# Reading a nanobody interface on RecO

The binder, a nanobody, covers a mixed surface on its target: part helix, part strand edge, part loop, with greasy patches set among glutamines and a glutamate. The target is the DNA repair protein RecO from Gammaproteobacteria, which takes part in recombinational repair; the sequence shown may be one domain of it. Structures and binding effects alike are computed, not measured, so however plausible they look, they remain predictions.

Target sequence: MMRNEVLHGYMIHHRKYREKSHIVHLFTQEYGRVDGILRQTPPPQYQPIRLQATGKSELKNFTKLEILNQPVFFFGDAFFAGFYLNEIVLRLCPLEEAMPQTFEQYQLTLLQLQQLSSHENPDFHEKIAA

Starting nanobody sequence: EVQLVESGGGLVQPGGSLRLSCAASGGTFSSSAMGWFRQAPGKEREFVAAIFVSSGSTAYADSVKGRFTISADNSKNTAYLQMNSLKPEDTAVYYCAKGPSLLFTDWGQGTLVTVSS

Predicted complex (target, then binder):
């Protein structure tokens, strides 16, 4: 199904797999949620990435990982709010189904969380809506 | 290959206005997002504004909300940043960015905006 397919998105969850590999769960612009094996250190959450995916199964091979150079900064309550957002995506978004409007809202929500972190707003919890 | 060319920077008095332009060539404009970032001397590059070209959805940094307006003209493959009520703290090099969404893969060279009396 995928052959050196270029994907752009975020890593939302990962876990160790074998000795030097990781199973990573992505949320991508092109195909929504995509899962695969990455044979290197996983990228940070919330940091935009680009990579290539190959395979027919629900578990792809990921290669050529690039971390895109744009500022992202999370701390405190915003970090935990981002974690909850990623859990929602992981549990509720179907595999390999492009969701352009949901992806747009995910990105806008991350941006709002980043700005709240910068200002340390005391009503932070009341602004987490998606 | 995507190329981004910023223009419209300059010197302006506090309270004044400027309009920045970012002409994009290469790649697909209508399905992209365009953004503006800025970097003051000694500071990290920070987000200013973004627009999803197809949906028209926008986002702004809190520090510029209400004063700056981002827009896009699909027929000209160009994004604009209208900056009103400029303050000295808006002084920075402004960078245009483009990507398939807020995943900015391409950057311009920057245009200097100086707000000073």
């Amino acid at each position: 199904m995928m052959r050196n397919e270029v994907l752009h998105g975020y890593m939302i969850h990962h876990r160790k797999y074998r000795e030097k590999s990781h199973i990573v769960h992505l949320f991508t612009q092109e195909y929504g949620r995509v899962d695969g094996i990455l044979r290197q250190t996983p990228p940070p959450q919330y940091q935009p990435i680009r990579l290539q995916a190959t395979g027919k199964s629900e578990l792809k091979n990921f290669t050529k990982l690039e971390i895109l150079n744009q500022p992202v900064f999370f701390f405190g309550d915003a970090f935990f709010a981002g974690f909850y957002l990623n859990e929602i995506v992981l549990r509720l978004c179907p595999l390999e189904e492009a969701m352009p409007q949901t992806f747009e809202q995910y990105q806008l929500t991350l941006l709002q969380l980043q700005q709240l972190s910068s200002h340390e707003n005391p009503d932070f919890h009341e602004k987490i809506a998606a | 290959e995507v190329q981004l060319v910023e223009s419209g920077g300059g010197l302006v008095q506090p309270g004044g206005s400027l309009r920045l332009s970012c002409a994009a060539s290469g790649g697909t404009f209508s399905s992209s997002a365009m953004g503006w970032f800025r970097q003051a001397p000694g500071k990290e590059r920070e987000f200013v504004a973004a627009i999803f070209v197809s949906s028209g959805s926008t986002a702004y940094a809190d520090s510029v909300k209400g004063r700056f307006t981002i827009s896009a003209d699909n027929s000209k493959n160009t994004a604009y940043l209208q900056m009103n009520s400029l303050k000295p703290e808006d002084t920075a090099v402004y960078y245009c960015a483009k990507g398939p969404s807020l995943l900015f893969t391409d950057w311009g060279q920057g245009t200097l905006v100086t707000v000073s009396s």

Numbering is sequential along each chain, not an antibody scheme. In the starting model, CDR2 faces the target helix around E104 and L108. CDR3 reaches across H8, G9, Y10 and P48, the loop residues L68 and Q70, and the helix residues F103 and Q107. Framework residues F37, F47, Y60, D62 and W107 add contacts around the edges. This starting design is the first parent sequence.

## 1. S101L

S101 lies in CDR3, where it hydrogen-bonds to target Q29 and Q107 and rests against F103. The substitution puts a larger, purely hydrocarbon side chain there.

All told, the S101L variant is predicted to bind the target much more weakly. The model settles on no reliable placement, so no new contacts can be read. A likely reason is that leucine's side chain cannot hydrogen-bond to the glutamines. The parent sequence is kept.

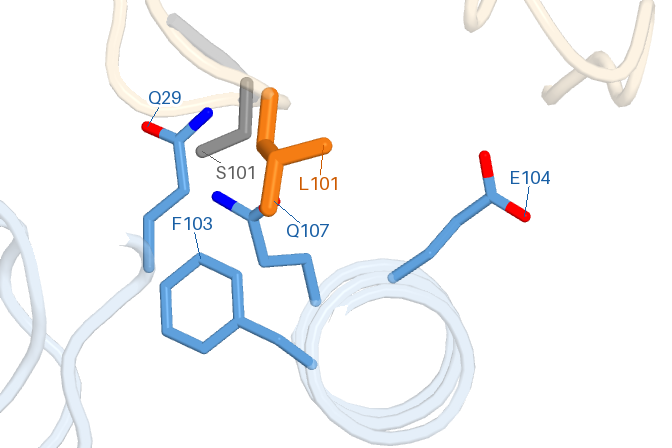
S101L in close-up, with the old side chain in gray, the new one in orange and target residues Q29, F103, E104 and Q107 in blue. In every panel, a dashed line is a polar contact in that particular model; the description keeps to bonds found in a majority of the models.

## 2. L102H

The next CDR3 residue, L102, lays its side chain against target Q107, while its backbone hydrogen-bonds to Q70 and Q107. Histidine replaces the greasy chain with a polar ring.

The predicted outcome for L102H, with the parent sequence as the point of comparison, is a large loss. Again the modelled interface is too uncertain to describe. Histidine's greater polarity may suit this packing position poorly. The parent sequence stays.

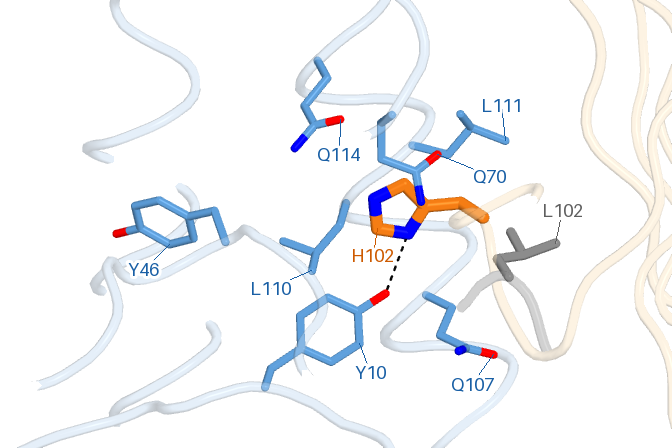
L102H in close-up, with target residues including Y10, Q70, Q107 and L111.

## 3. L103A

L103 is the most heavily engaged side chain of CDR3, touching target H8, G9, Y10, P48 and F103. Alanine keeps the nonpolar character but removes most of the bulk.

Owing to L103A, the modelled complex weakens greatly. No dependable arrangement emerges from which to read A103's contacts. The probable cause is size: alanine is too small to fill the space leucine occupies. The design is set aside.

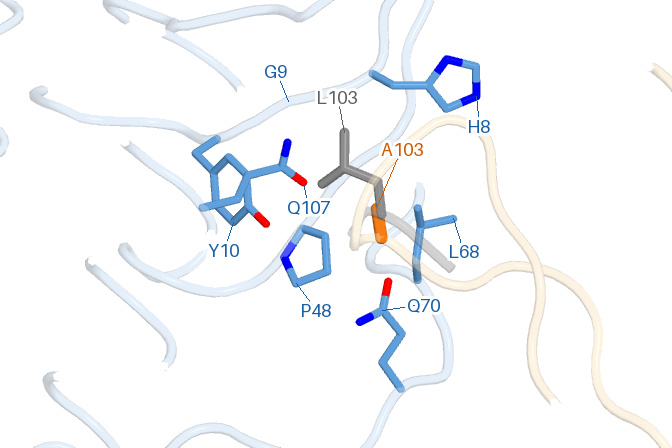
L103A in close-up, with target residues including H8, G9, Y10 and P48.

## 4. P100Q + L102M

Two CDR3 positions change together. P100 packs on target H8; L102 packs on Q107 and makes its backbone hydrogen bonds to Q70 and Q107. Glutamine is polar and flexible, while methionine stays nonpolar.

Computed against the parent sequence, P100Q + L102M comes out strongly negative for binding. The placement is unreliable, and the pair cannot be untangled. One possibility is that glutamine gives up the rigidity of proline's ring. The parent sequence is unchanged.

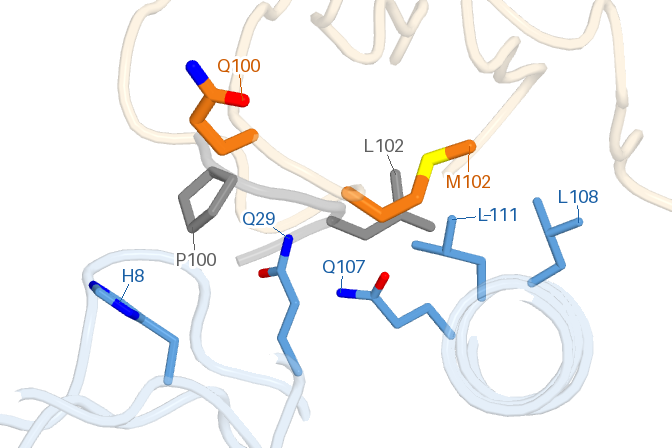
P100Q + L102M in close-up, with target residues H8, Q29, Q107, L108 and L111.

## 5. F52H + S55H

Attention moves to CDR2. F52 packs on target E104 and L108, and S55 hydrogen-bonds to E104. Both become histidine.

One would expect the F52H + S55H variant, compared with the parent sequence, to bind the target far more weakly. The new contacts cannot be trusted, and the two effects are not separated. Histidine is smaller and more polar than phenylalanine, which may cost packing near L108. Neither change is carried forward.

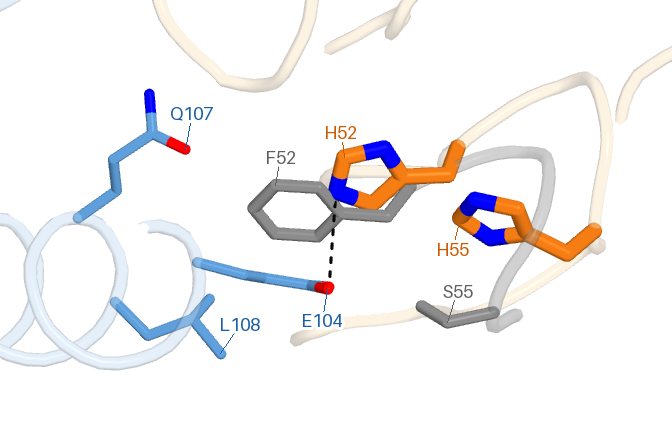
F52H + S55H in close-up, with target residues E104, Q107 and L108.

## 6. F104H + T105A

These neighbors sit late in CDR3. F104 packs on target Q70 and hydrogen-bonds to it through its backbone; T105 packs on L68. The design shrinks both side chains.

All told, the F104H + T105A variant is predicted to bind the target much more weakly, with no settled interface to inspect. Less side-chain bulk over the L68–Q70 loop is a plausible reason, though either change could be responsible. The parent sequence remains.

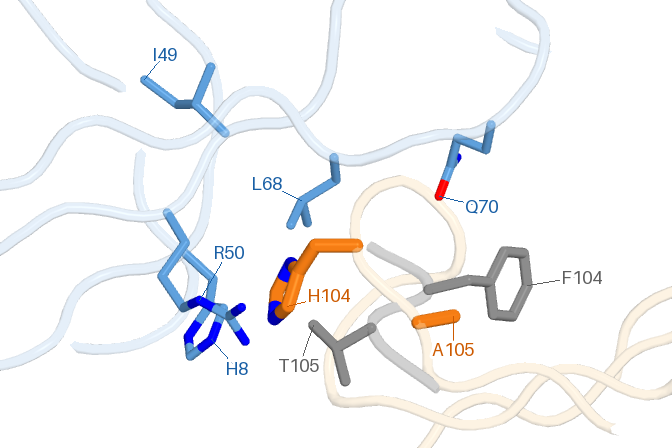
F104H + T105A laid onto the earlier design's pose, with target residues including R50, L68 and Q70.

## 7. F52G + T105I

This design pairs CDR2 with CDR3. F52, against target E104 and L108, loses its side chain altogether, while T105, against L68, becomes the greasier isoleucine.

The predicted outcome for F52G + T105I, measured against the parent sequence, is a large loss. No contacts can be assigned with assurance. Glycine has no side chain with which to replace the aromatic packing, a likely contributor, but isoleucine's share is unknown. The parent sequence holds.

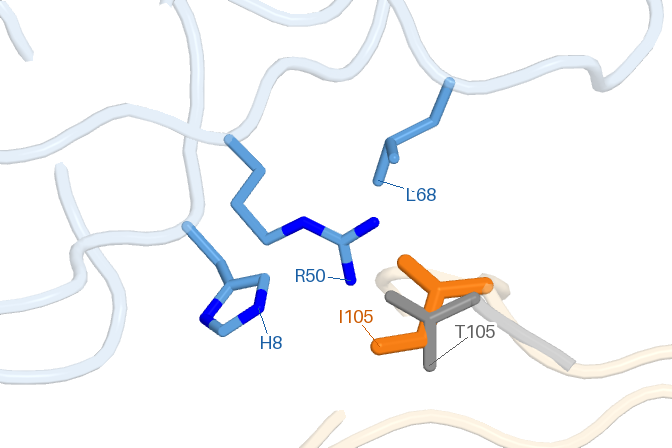
T105I laid onto the earlier design's pose, with target residues H8, R50 and L68.

## 8. F52Y + S57R

Both substitutions are in CDR2. F52 packs on target E104 and L108; S57 hydrogen-bonds to E104. Tyrosine keeps the aromatic ring and adds a hydroxyl, while arginine brings length and positive charge.

Owing to F52Y + S57R, the modelled complex strengthens plainly. Y52 keeps its packing and gains hydrogen bonds to Q107 and to the backbone of E104. R57 forms a salt bridge with E104, packs on it and hydrogen-bonds to Q105. Added polar and charged partners around an acidic residue probably help, though the two contributions are not separated. This design becomes the parent sequence.

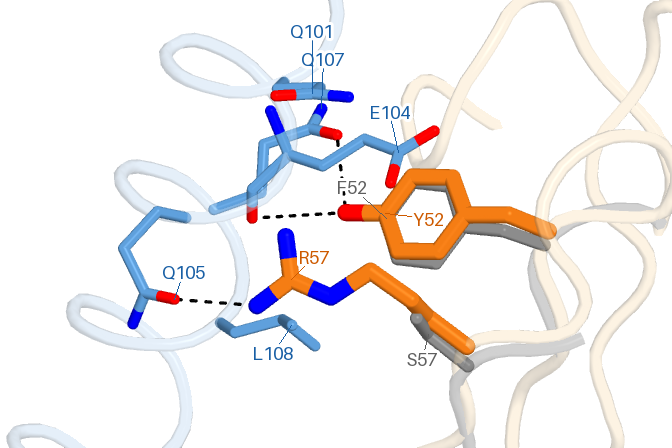
F52Y + S57R in close-up, with target residues Q101, E104, Q105, Q107 and L108.

## 9. Y52V + T105Y

Here the recently introduced Y52, with its packing on E104 and L108 and its hydrogen bonds to Q107 and the E104 backbone, becomes valine. T105, packed on L68, becomes tyrosine.

Computed against the parent sequence, Y52V + T105Y is strongly negative for binding. V52 touches only E104, while Y105 packs on R50 as well as L68. Elsewhere, L102 gains L108 and L103 gains L68, but the contacts of Y60 with Q115, P100 with H8 and S101 with F103 disappear. Valine cannot make tyrosine's side-chain hydrogen bonds, a likely part of the loss. The parent sequence keeps Y52 and T105.

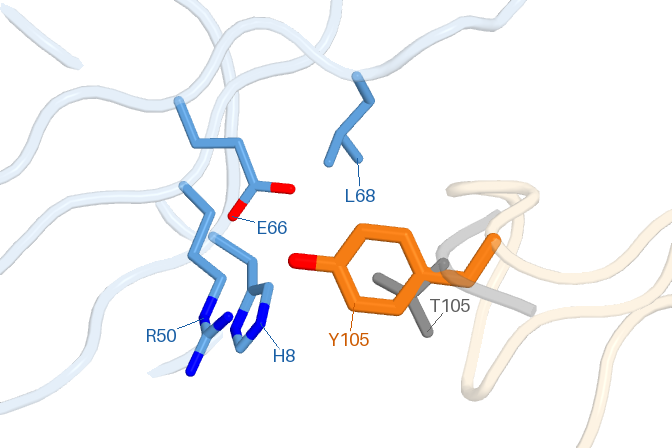
T105Y in close-up, with target residues H8, R50, E66 and L68.

## 10. S55K + L102S

S55, in CDR2, hydrogen-bonds to target E104; L102, in CDR3, packs on Q107 and bonds to Q70 and Q107 through its backbone. Lysine introduces a positive charge, and serine a small polar group.

One would expect the S55K + L102S variant, compared with the parent sequence, to bind the target far more weakly. Its interface is not reliably modelled. Serine's loss of greasy bulk may matter; lysine's effect cannot be isolated. Both original residues stay.

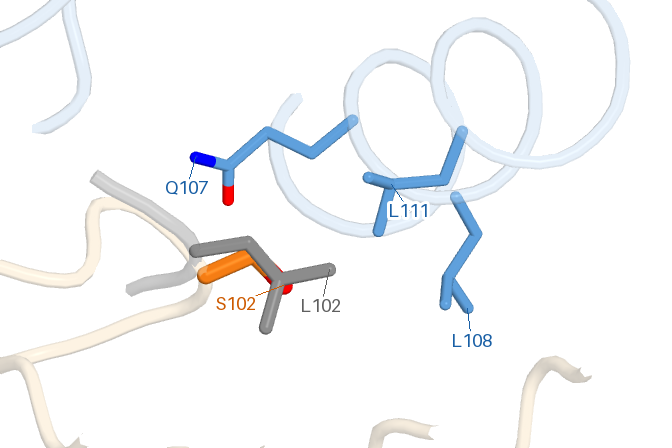
L102S in close-up, with target residues Q107, L108 and L111.

## 11. P100W

P100 packs on target H8 at the start of the contacting stretch of CDR3. Tryptophan offers a far larger aromatic surface.

All told, the P100W variant is predicted to bind the target much more weakly, and the model gives no firm view of W100's surroundings. The bulky ring may simply not fit where compact proline does. P100 is retained.

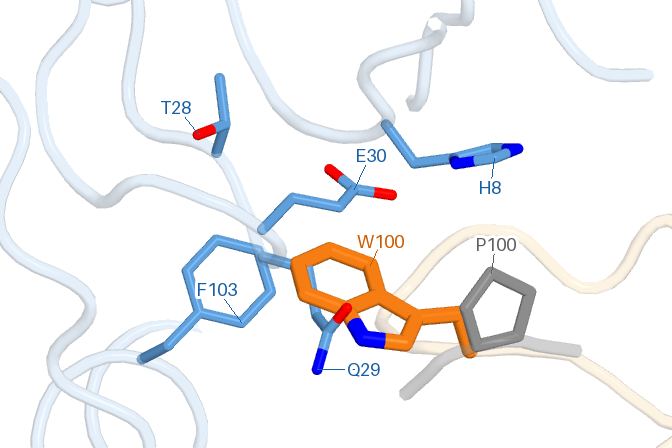
P100W laid onto the earlier design's pose, with target residues including H8, Q29 and F103.

## 12. F104Y

F104 packs on target Q70 and hydrogen-bonds to it through its backbone. Tyrosine preserves the ring and adds one hydroxyl.

The predicted outcome for F104Y, with the parent sequence as the point of comparison, is a plain gain. Y104 shows the same packing and the same backbone hydrogen bond, so the listed contacts do not explain the improvement. F104Y joins F52Y and S57R in the new parent sequence.

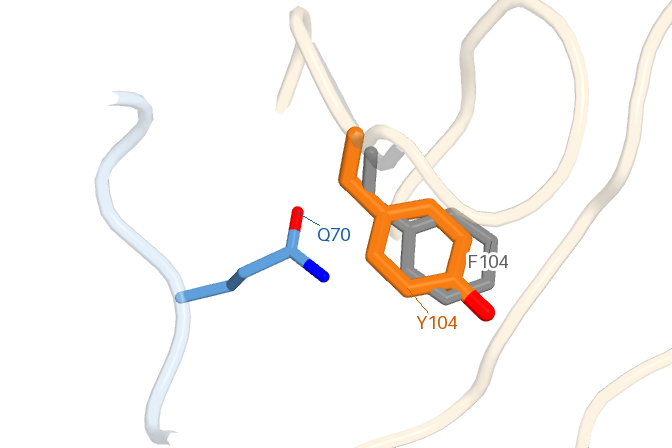
F104Y in close-up, with target residue Q70.

## 13. L103I

L103 touches target H8, G9, Y10, P48 and F103. Isoleucine has the same number of atoms, branched differently.

Owing to L103I, the modelled complex stays about as strong as before. I103 keeps all five contacts, though T105 loses its packing on L68. Similar size and greasiness probably account for the tolerance. With no clear advantage, the substitution is not adopted.

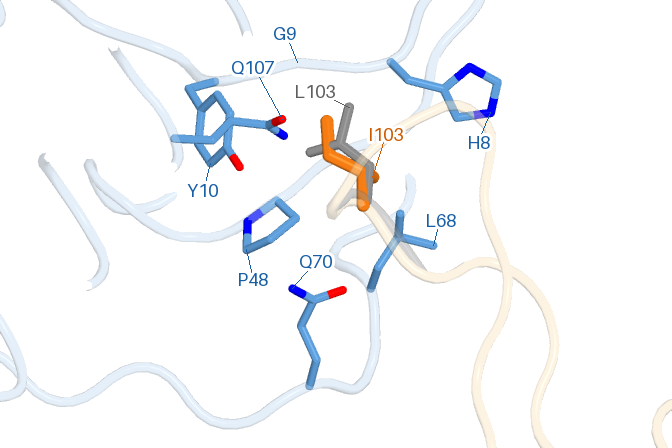
L103I in close-up, with target residues including H8, G9, Y10 and P48.

## 14. S101I

In the current parent sequence, S101 packs on target F103 and hydrogen-bonds to Q107. Isoleucine is bulkier and entirely nonpolar.

Computed against the parent sequence, S101I is strongly negative for binding, with no trustworthy set of new contacts. As a hydrocarbon, isoleucine's side chain cannot replace serine's hydrogen bonding, which may explain the result. S101 stays.

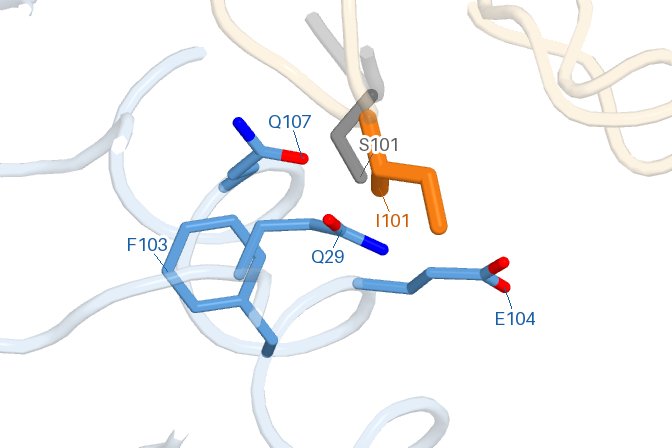
S101I laid onto the earlier design's pose, with target residues Q29, F103, E104 and Q107.

## 15. P100N

P100 again packs on target H8. Asparagine is also fairly compact, but polar and without proline's ring.

One would expect the P100N variant, compared with the parent sequence, to bind the target far more weakly. N100 makes only faint contact with H8, Q29 and E30. S55 also loses its hydrogen bond to E104, and L102 its backbone bond to Q107. Losing proline's restraint on the loop may contribute. The parent sequence is unchanged.

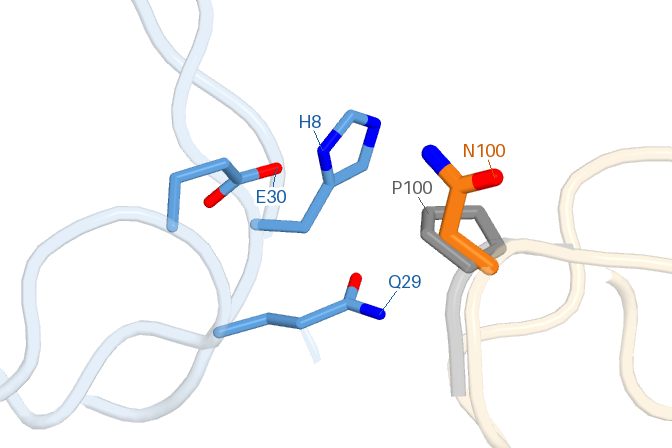
P100N in close-up, with target residues H8, Q29 and E30.

## The final design

The best design overall is the starting nanobody with F52Y, S57R and F104Y, and its predicted gain over the start is large.

Final nanobody sequence: EVQLVESGGGLVQPGGSLRLSCAASGGTFSSSAMGWFRQAPGKEREFVAAIYVSSGRTAYADSVKGRFTISADNSKNTAYLQMNSLKPEDTAVYYCAKGPSLLYTDWGQGTLVTVSS

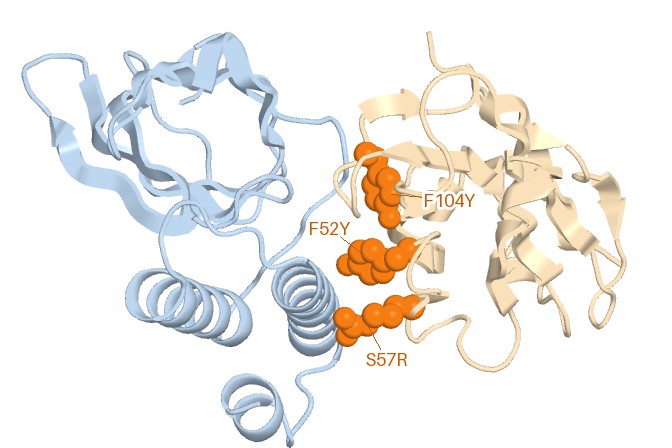
The whole final complex, with the target in pale blue, the binder in pale orange and the side chains that differ from the start as orange spheres.

## What this target wants from a binder

The predictions favor a CDR2 that meets the helix around E104 with both a ring and polar groups. At position 52, tyrosine can pack on L108 and hydrogen-bond nearby; histidine, glycine and valine all appear in weaker designs, though always beside another change. Arginine at 57 suits the acidic E104, but was tried only together with Y52. Serine at 55 is best left alone, with the caution that its replacements were also paired.

In CDR3, position 103 needs a medium-sized greasy side chain: leucine and isoleucine serve about equally, while alanine is too small. Position 101 favors small, polar serine over leucine or isoleucine. Position 100 favors proline over asparagine and tryptophan, each tested alone. Leucine at 102 is preferred to histidine; methionine and serine were tested only in pairs. Tyrosine at 104 is favored over phenylalanine, for reasons the contacts leave open. No replacement for T105 appears in an improved design, but none was tested alone.

The broad lesson is to add polar groups where E104 and its neighbors can meet them, preserve the snug greasy contact at 103, and avoid bulk at 100 and 101. Whether any of these designs truly binds remains unknown.